Client: The target is a phage tail assembly chaperone from Pseudomonas, possibly just one domain of it: MKFFYCFDTASWYSREYNTEIPEGAVEVDQELRERLLAGVGVDTVIVKGAGGMPTIGPRPPASDDQLMARERAWRDSNLSDTDALVTRHRDELEMAMATTLSGDQYVQLLGYRNLLRTWPESPGFPAQDQRPGAPGWLLAVPSSAVE

The starting design is a 67-residue minibinder: QIEFLSKSQFIKIMKKHDSAQKTLDEFKEIGYSADDIIFYYIQAQKENGKAKDEELDKLIKKIIKLR

A model of the two together, with the target as the first chain:
Amino acid sequence: MKFFYCFDTASWYSREYNTEIPEGAVEVDQELRERLLAGVGVDTVIVKGAGGMPTIGPRPPASDDQLMARERAWRDSNLSDTDALVTRHRDELEMAMATTLSGDQYVQLLGYRNLLRTWPESPGFPAQDQRPGAPGWLLAVPSSAVE
Amino acid sequence: QIEFLSKSQFIKIMKKHDSAQKTLDEFKEIGYSADDIIFYYIQAQKENGKAKDEELDKLIKKIIKLR
Repeated sequence: MKFFYCFDTASWYSREYNTEIPEGAVEVDQELRERLLAGVGVDTVIVKGAGGMPTIGPRPPASDDQLMARERAWRDSNLSDTDALVTRHRDELEMAMATTLSGDQYVQLLGYRNLLRTWPESPGFPAQDQRPGAPGWLLAVPSSAVE
Repeated sequence: QIEFLSKSQFIKIMKKHDSAQKTLDEFKEIGYSADDIIFYYIQAQKENGKAKDEELDKLIKKIIKLR
């Protein structure tokens, strides 16, 4: 099967599965495609090589837009990871139960979540070393949002 | 230096959308191609063993088809 690689879309195409092949896509045989895919790693991506042929080369630095999108995704993930703690605390109070978090811990959690919500508007955004700091006790609580 | 999402954040994006194309589009927005997603999924599986997450496996197979 013949494959085509488009650098602009960072994507593979074939005449078998695609009605249109992007302009500038380069034909790559199956053996070369398999080598390229095996070469993708932490520091290596498919880049334009000699004669316009795809090869393995160093991963470029993230663009500013990519860095900002990554920090928004980080923020969203950390809000989602703490949603259950807020809901649980409110339910425990409403049912007159002993709370899992202390009152001080709950206030710290809400403050942290407010800093997360406003992270994209912060002067430090999108620098990772300027991220809102989580309360220390929160880092000791296992995240169950993925599981 | 290359910055990666944590395993938790990677899984969050993988489960966020109702389609493989939307998932791929978000990863591309943050700088990861379909080839990168597949590599990171395989690395995550090696580090923590296979998870019992059929929906994640189905999504990866769809991303492979979109590659």

How does it sit on the target?

Consultant: The predictions give it no reliable placement, so its contacts are unknown. All structures and binding effects here are computed, with no experimental measurement behind them.

Client: Take the binder's serine 8 to proline and lysine 15 to arginine in helix 1, with isoleucine 30 to asparagine in helix 2. Is this design likely to gain or lose affinity?

Consultant: It is predicted to lose affinity, and its placement stays uncertain. Proline can disrupt a helix, but no single mutation can be blamed.

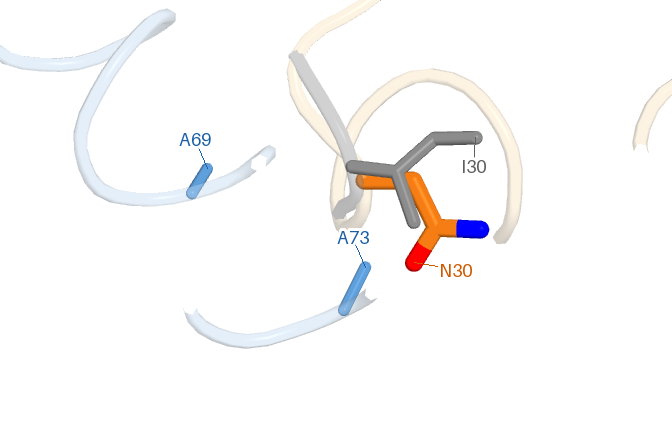
Isoleucine 30 to asparagine near target Ala69 and Ala73, with the old binder overlaid on the new pose, the old side chain gray, the new one orange and target residues blue. Throughout, dashed lines are the polar contacts of just the one model drawn; only those that persist from model to model count as bonds in the text.

Client: Do glutamate 3 to alanine, glutamate 26 to tyrosine and aspartate 36 to asparagine together help or hurt? None has known contacts.

Consultant: They are predicted to hurt. Each removes a negative charge, but with no settled pose, contacts cannot explain the result.

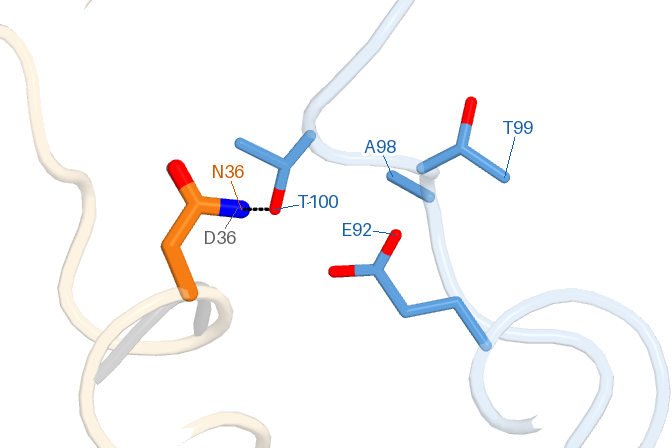
Aspartate 36 to asparagine near target Glu92, Ala98, Thr99 and Thr100, with the old binder overlaid on the new pose.

Client: What's the binding outcome of glutamine 9 to leucine, in helix 1, again with no known partner?

Consultant: A predicted reduction. The binder still finds no definite site, so the cause is unclear, and we keep the starting sequence.

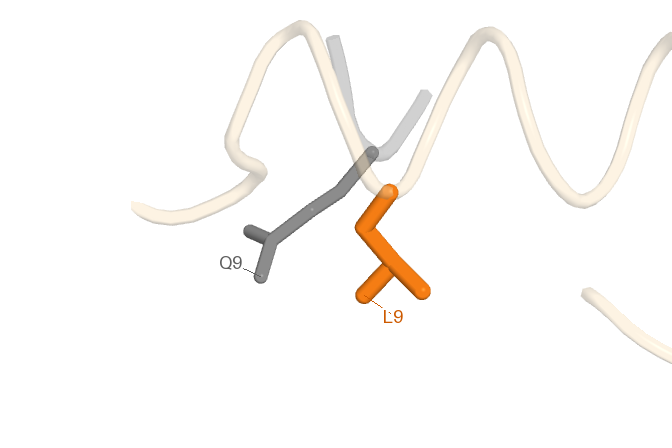
Glutamine 9 to leucine, with the old binder overlaid on the new pose and no target residue close enough to draw.

Client: Does isoleucine 30 to leucine, on its own, make the association less stable?

Consultant: No, the modelled association becomes far more stable, and the binder takes a definite pose. Leu30 rests against Ala69 and Arg70 on a target helix, with a backbone hydrogen bond to Arg70. Leucine is just as hydrophobic as isoleucine but branches farther from the backbone, which probably suits both its own helix and this shallow surface. This becomes the working design.

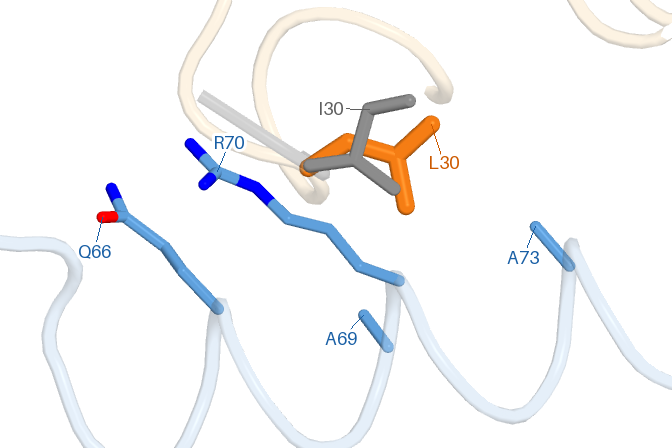
Isoleucine 30 to leucine beside target Gln66, Ala69, Arg70 and Ala73.

Client: The binder's C-terminal Arg67 lies against target Trp12 and Leu37, shares a backbone hydrogen bond with Trp12, and sits near the like-charged Arg33. How is affinity likely to change with arginine 67 to isoleucine?

Consultant: It is expected to fall sharply. Ile67 only grazes target Trp12 and Asn18, although binder Phe4 gains contact with target Val42. Arginine's long side chain seems to be worth more than any repulsion costs.

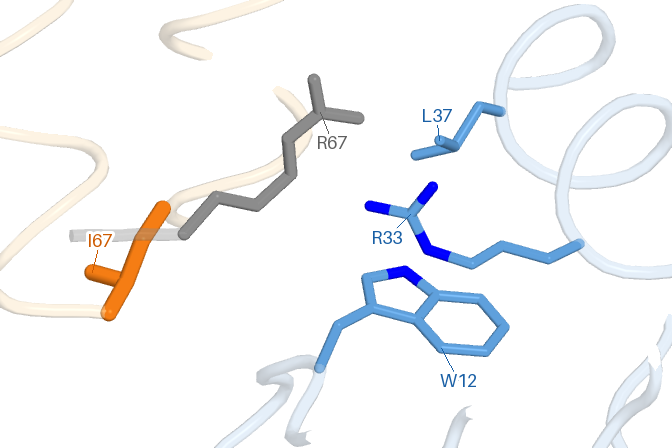
Arginine 67 to isoleucine beside target Trp12, Arg33 and Leu37.

Client: With Leu30 sitting on target Ala69 and Arg70, does leucine 30 to asparagine help or hurt?

Consultant: It hurts badly in the predictions, and the pose becomes uncertain. Asparagine branches like leucine but is polar, so this patch likely needs hydrophobic character as well as shape.

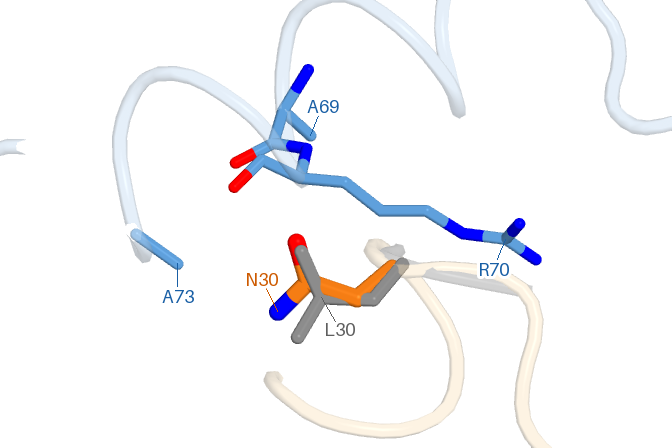
Leucine 30 to asparagine, overlaid on the earlier pose beside target Ala69, Arg70 and Ala73.

Client: Tyr32, in the loop after the binder's second helix, also leans on target Arg70. What comes of tyrosine 32 to aspartate?

Consultant: A large predicted reduction in binding, with no dependable placement left. Aspartate could in principle pair with arginine, but it probably cannot replace the broad surface of an aromatic ring.

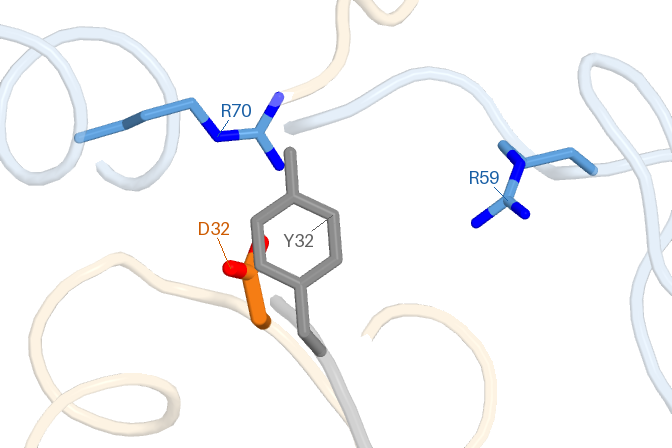
Tyrosine 32 to aspartate near target Arg59 and Arg70.

Client: Back at the binder's contact with target Trp12 and Leu37, does arginine 67 to methionine destabilize the association?

Consultant: Yes, the computed association is much less stable, and the pose is no longer clear. Methionine is long and flexible, so reach alone seems insufficient. Arginine's flat, charged tip may matter too.

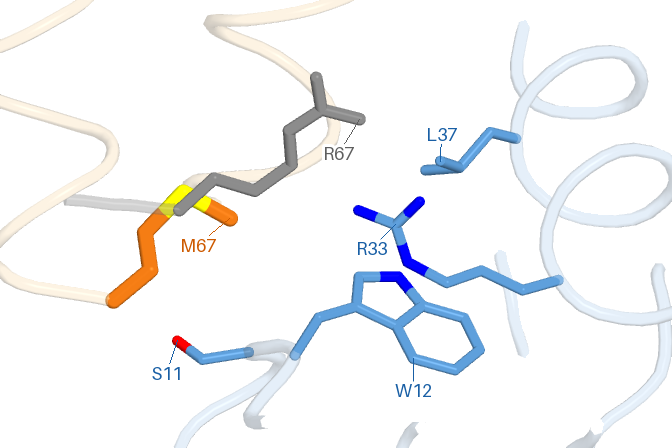
Arginine 67 to methionine near target Ser11, Trp12, Arg33 and Leu37.

Client: Lys12 in the binder's first helix hydrogen-bonds to target Ser77, at both side chain and backbone, and forms a salt bridge with Asp81. Would lysine 12 to histidine gain or lose affinity?

Consultant: It is predicted to gain affinity. His12 gives up those bonds and lies against target Asp76 and Ser77. Binder Ser8 now hydrogen-bonds to Asp81, while Phe4 meets target Val42 and Arg59. The compact ring may let the helix seat better, outweighing the salt bridge. The working design now carries Leu30 and His12.

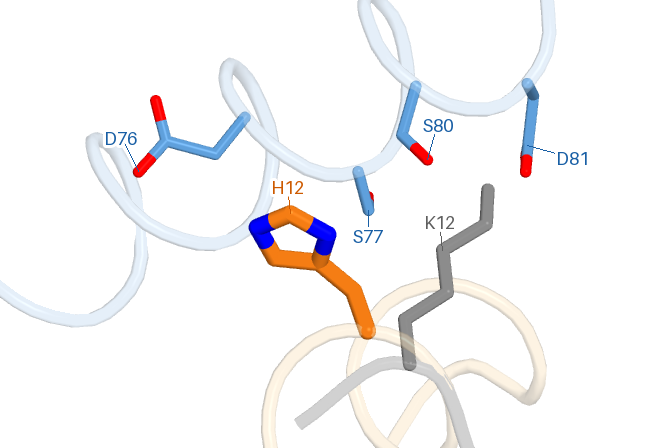
Lysine 12 to histidine beside target Asp76, Ser77, Ser80 and Asp81.

Client: Binder Leu30 now covers target Ala69, Arg70 and Ala73, Tyr32 touches Arg70, and Ser33 brushes Ala10. Do leucine 30 to phenylalanine, tyrosine 32 to glycine and serine 33 to glutamate help or hurt?

Consultant: Together they are expected to hurt severely, and the binder loses its defined position. Phenylalanine may be too bulky and glycine removes the ring next to Arg70, but the effects cannot be separated.

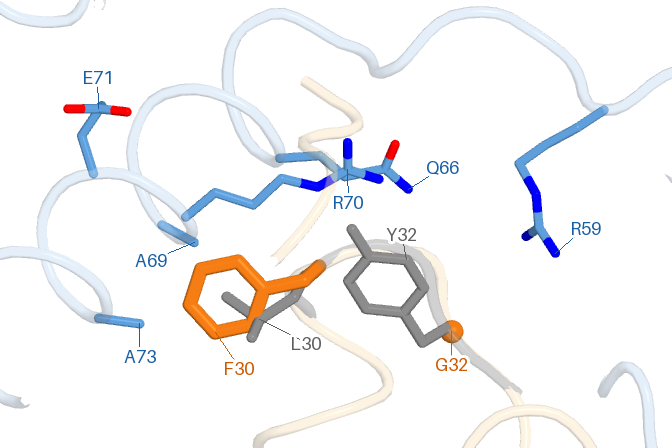
Leucine 30 to phenylalanine and tyrosine 32 to glycine, overlaid on the earlier pose near target Arg59, Ala69, Arg70 and Ala73.

Client: Ala34 in the binder's third helix has no consistent partner. What's the binding outcome of alanine 34 to glutamine?

Consultant: A modelled reduction. Gln34 hydrogen-bonds to the backbone of target Trp12, and binder Glu29 reaches target Ala69. However, binder Arg67 loses its hold on Trp12, and Gln9 its bond to the target's Arg70 backbone. In this setting the new contacts apparently fail to repay those lost.

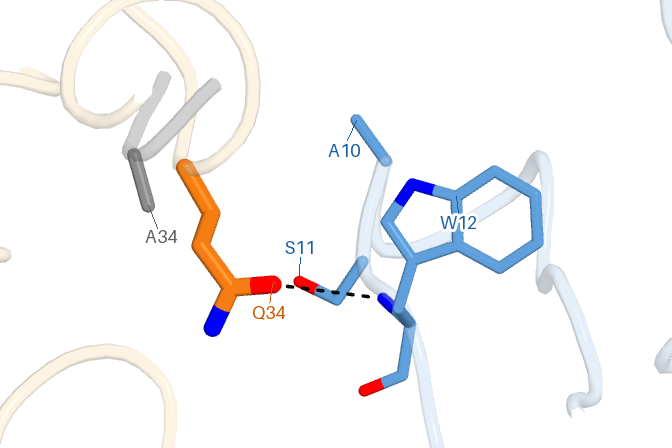
Alanine 34 to glutamine beside target Ala10, Ser11 and Trp12.

Client: Ala20, in helix 2, also makes no lasting contact. Does alanine 20 to proline make the association less stable?

Consultant: Yes, it is predicted to be less stable. Pro20 stays off the target too. Binder Glu29 gains target Ala69, but Gln9 loses its bond to Arg70, and Arg67 its Trp12 bond and Leu37 contact. Proline may alter the helix enough to shift distant residues.

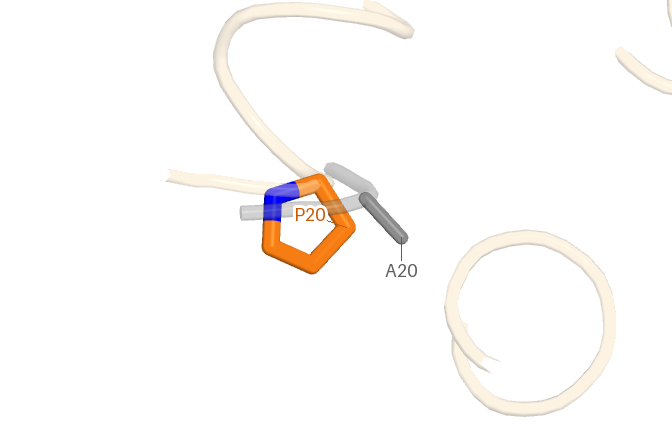
Alanine 20 to proline, with no target residue close enough to draw.

Client: Arg67 still rests on target Trp12 and Leu37 in the working design. Is arginine 67 to glutamine likely to raise or lower affinity?

Consultant: Lower it, according to the predictions. Gln67 hydrogen-bonds to the Trp12 backbone but lacks arginine's packing. Binder Glu29 picks up target Ala69, while Phe4 leaves Arg59 and Gln9 loses its Arg70 bond. Arginine's combination of length and a charged tip may be what all the replacements miss.

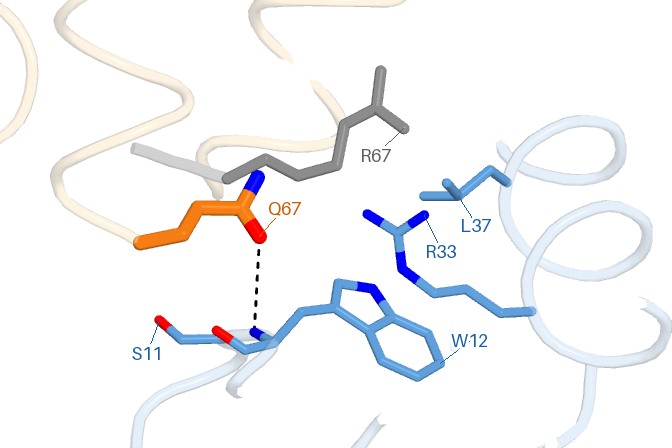
Arginine 67 to glutamine beside target Ser11, Trp12, Arg33 and Leu37.

Client: Binder Gln9 bonds to the target's Arg70 backbone and touches Trp74, Leu30 sits on the same target helix, and Phe39 covers the loop of Val40, Gly41 and Val42. Do glutamine 9 to lysine, leucine 30 to proline and phenylalanine 39 to tryptophan help or hurt?

Consultant: They do great harm to predicted binding, leaving no trustworthy pose. Proline at a key helical contact is a plausible cause, though a positive charge near Arg70 or a larger ring could contribute.

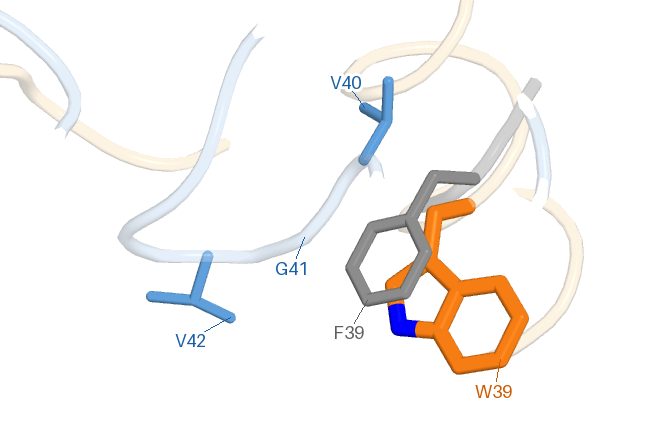
Phenylalanine 39 to tryptophan, overlaid on the earlier pose beside target Val40, Gly41 and Val42.

Client: Lys28 in the binder's second helix hydrogen-bonds to target Ser11 and the backbone of Thr9. What results from lysine 28 to leucine?

Consultant: A steep drop in computed binding. Leu28 finds no steady partner, and binder Phe4 loses target Arg59, while Gln9 and Arg67 lose their bonds to Arg70 and Trp12. Leucine's side chain cannot donate hydrogen bonds, which probably loosens this edge of the interface.

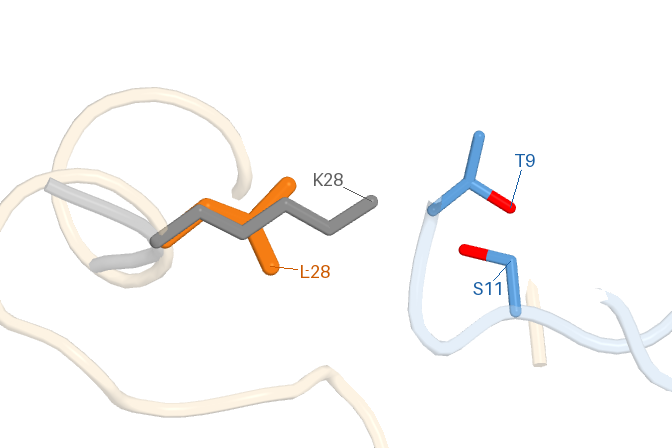
Lysine 28 to leucine near target Thr9 and Ser11.

Client: Asp35 in the binder's third helix hydrogen-bonds to target Trp12 and touches Leu37 and Val40. Does aspartate 35 to histidine weaken the association?

Consultant: Yes, the modelled association is weaker. His35 keeps the bond and lies against Trp12 and Leu37, but no longer Val40. Binder Phe39 also loses Val40, and Arg67 stops packing against Trp12. The larger ring may crowd its neighbours.

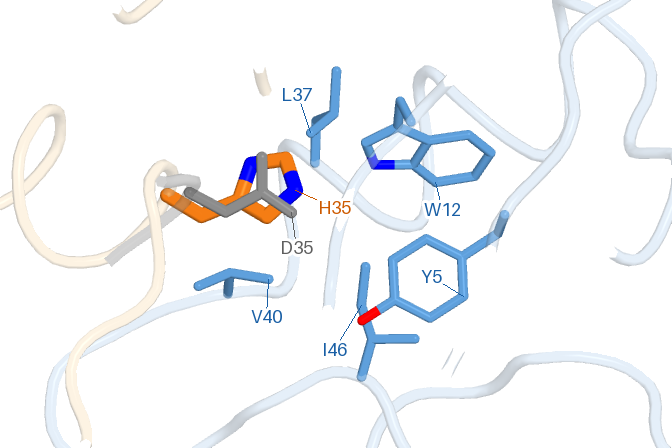
Aspartate 35 to histidine among target Tyr5, Trp12, Leu37, Val40 and Ile46.

Client: With His12 present and Leu30 spanning target Ala69, Arg70 and Ala73, is leucine 30 to asparagine likely to gain or lose affinity?

Consultant: It is expected to lose a great deal, and the placement again becomes unreliable. His12 apparently cannot compensate for a polar residue on that patch.

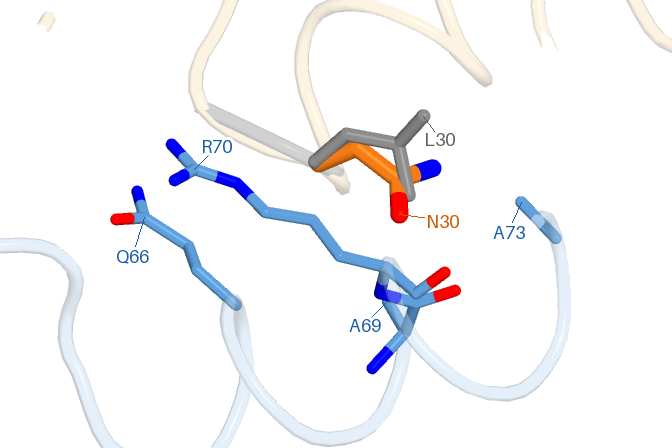
Leucine 30 to asparagine in the His12 design, overlaid on the earlier pose near target Gln66, Ala69, Arg70 and Ala73.

Client: Binder Ile2 and Ala34 have no regular contacts, while Gln9 engages target Arg70 and Trp74. Do isoleucine 2 to leucine, glutamine 9 to threonine and alanine 34 to glutamine help or hurt?

Consultant: They are predicted to help, and all are carried forward. Thr9 nestles against target Ala73 and Ser77 and hydrogen-bonds to Ser77, while Leu2 skims Gln128 and Gln34 skims Trp12. Binder Phe4 loses target Arg59, and Arg67 lets go of Trp12, so that contact is evidently dispensable here. Threonine's methyl and hydroxyl plausibly suit an alanine beside a serine, but the credit belongs to the set, even though Gln34 alone was unfavorable.

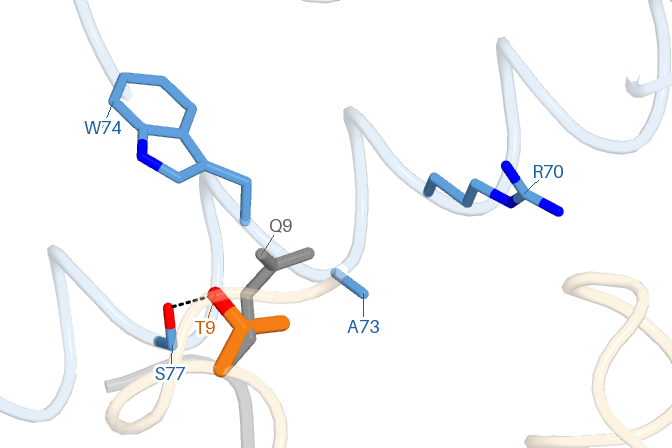
Glutamine 9 to threonine beside target Arg70, Ala73, Trp74 and Ser77.

Client: Which design is best overall?

Consultant: That one, with Leu2, Thr9, His12, Leu30 and Gln34. It has a confidently modelled interface and far better predicted binding than the start: QLEFLSKSTFIHIMKKHDSAQKTLDEFKELGYSQDDIIFYYIQAQKENGKAKDEELDKLIKKIIKLR

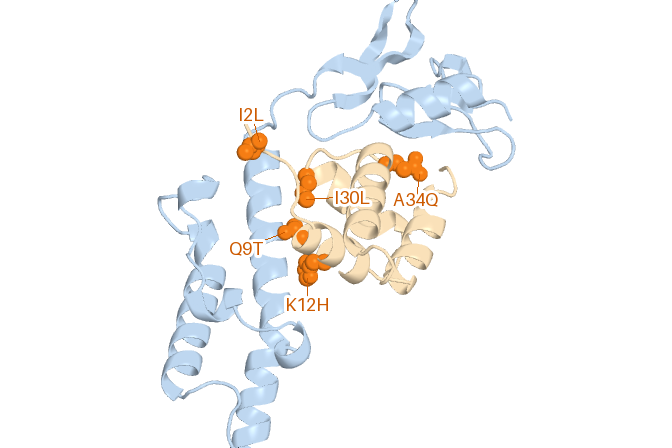
The final complex, with the target pale blue, the binder pale orange and side chains that differ from the start as orange spheres.

Client: So what does this target want from a binder?

Consultant: The predictions favor covering the target helix from Ala69 to Asp81. The clearest preference is leucine at binder position 30, against Ala69 and Arg70. Arg70 also takes the Tyr32 ring and a salt bridge from binder Glu3. Farther along, the best design uses compact polar residues, with Thr9 and His12 at target Ser77 and Ser8 at Asp81, while its Ile13 covers Ala73.

On the neighbouring surface, binder Phe4 and Phe39 meet the target loop around Val42, Asp35 bonds to Trp12, and Asp36 pairs with Arg59. Lys28 and Arg67 both beat their tested replacements, although Lys28 ends with no clear contact and Arg67 ends bonded through its backbone to target Asn18.

The predictions disfavor asparagine at binder position 30, aspartate at 32, histidine at 35, proline at 20, and hydrophobic replacements at 28 or 67. They also favor judging the whole interface, since a new hydrogen bond can accompany weaker predicted binding and a lost salt bridge can accompany stronger.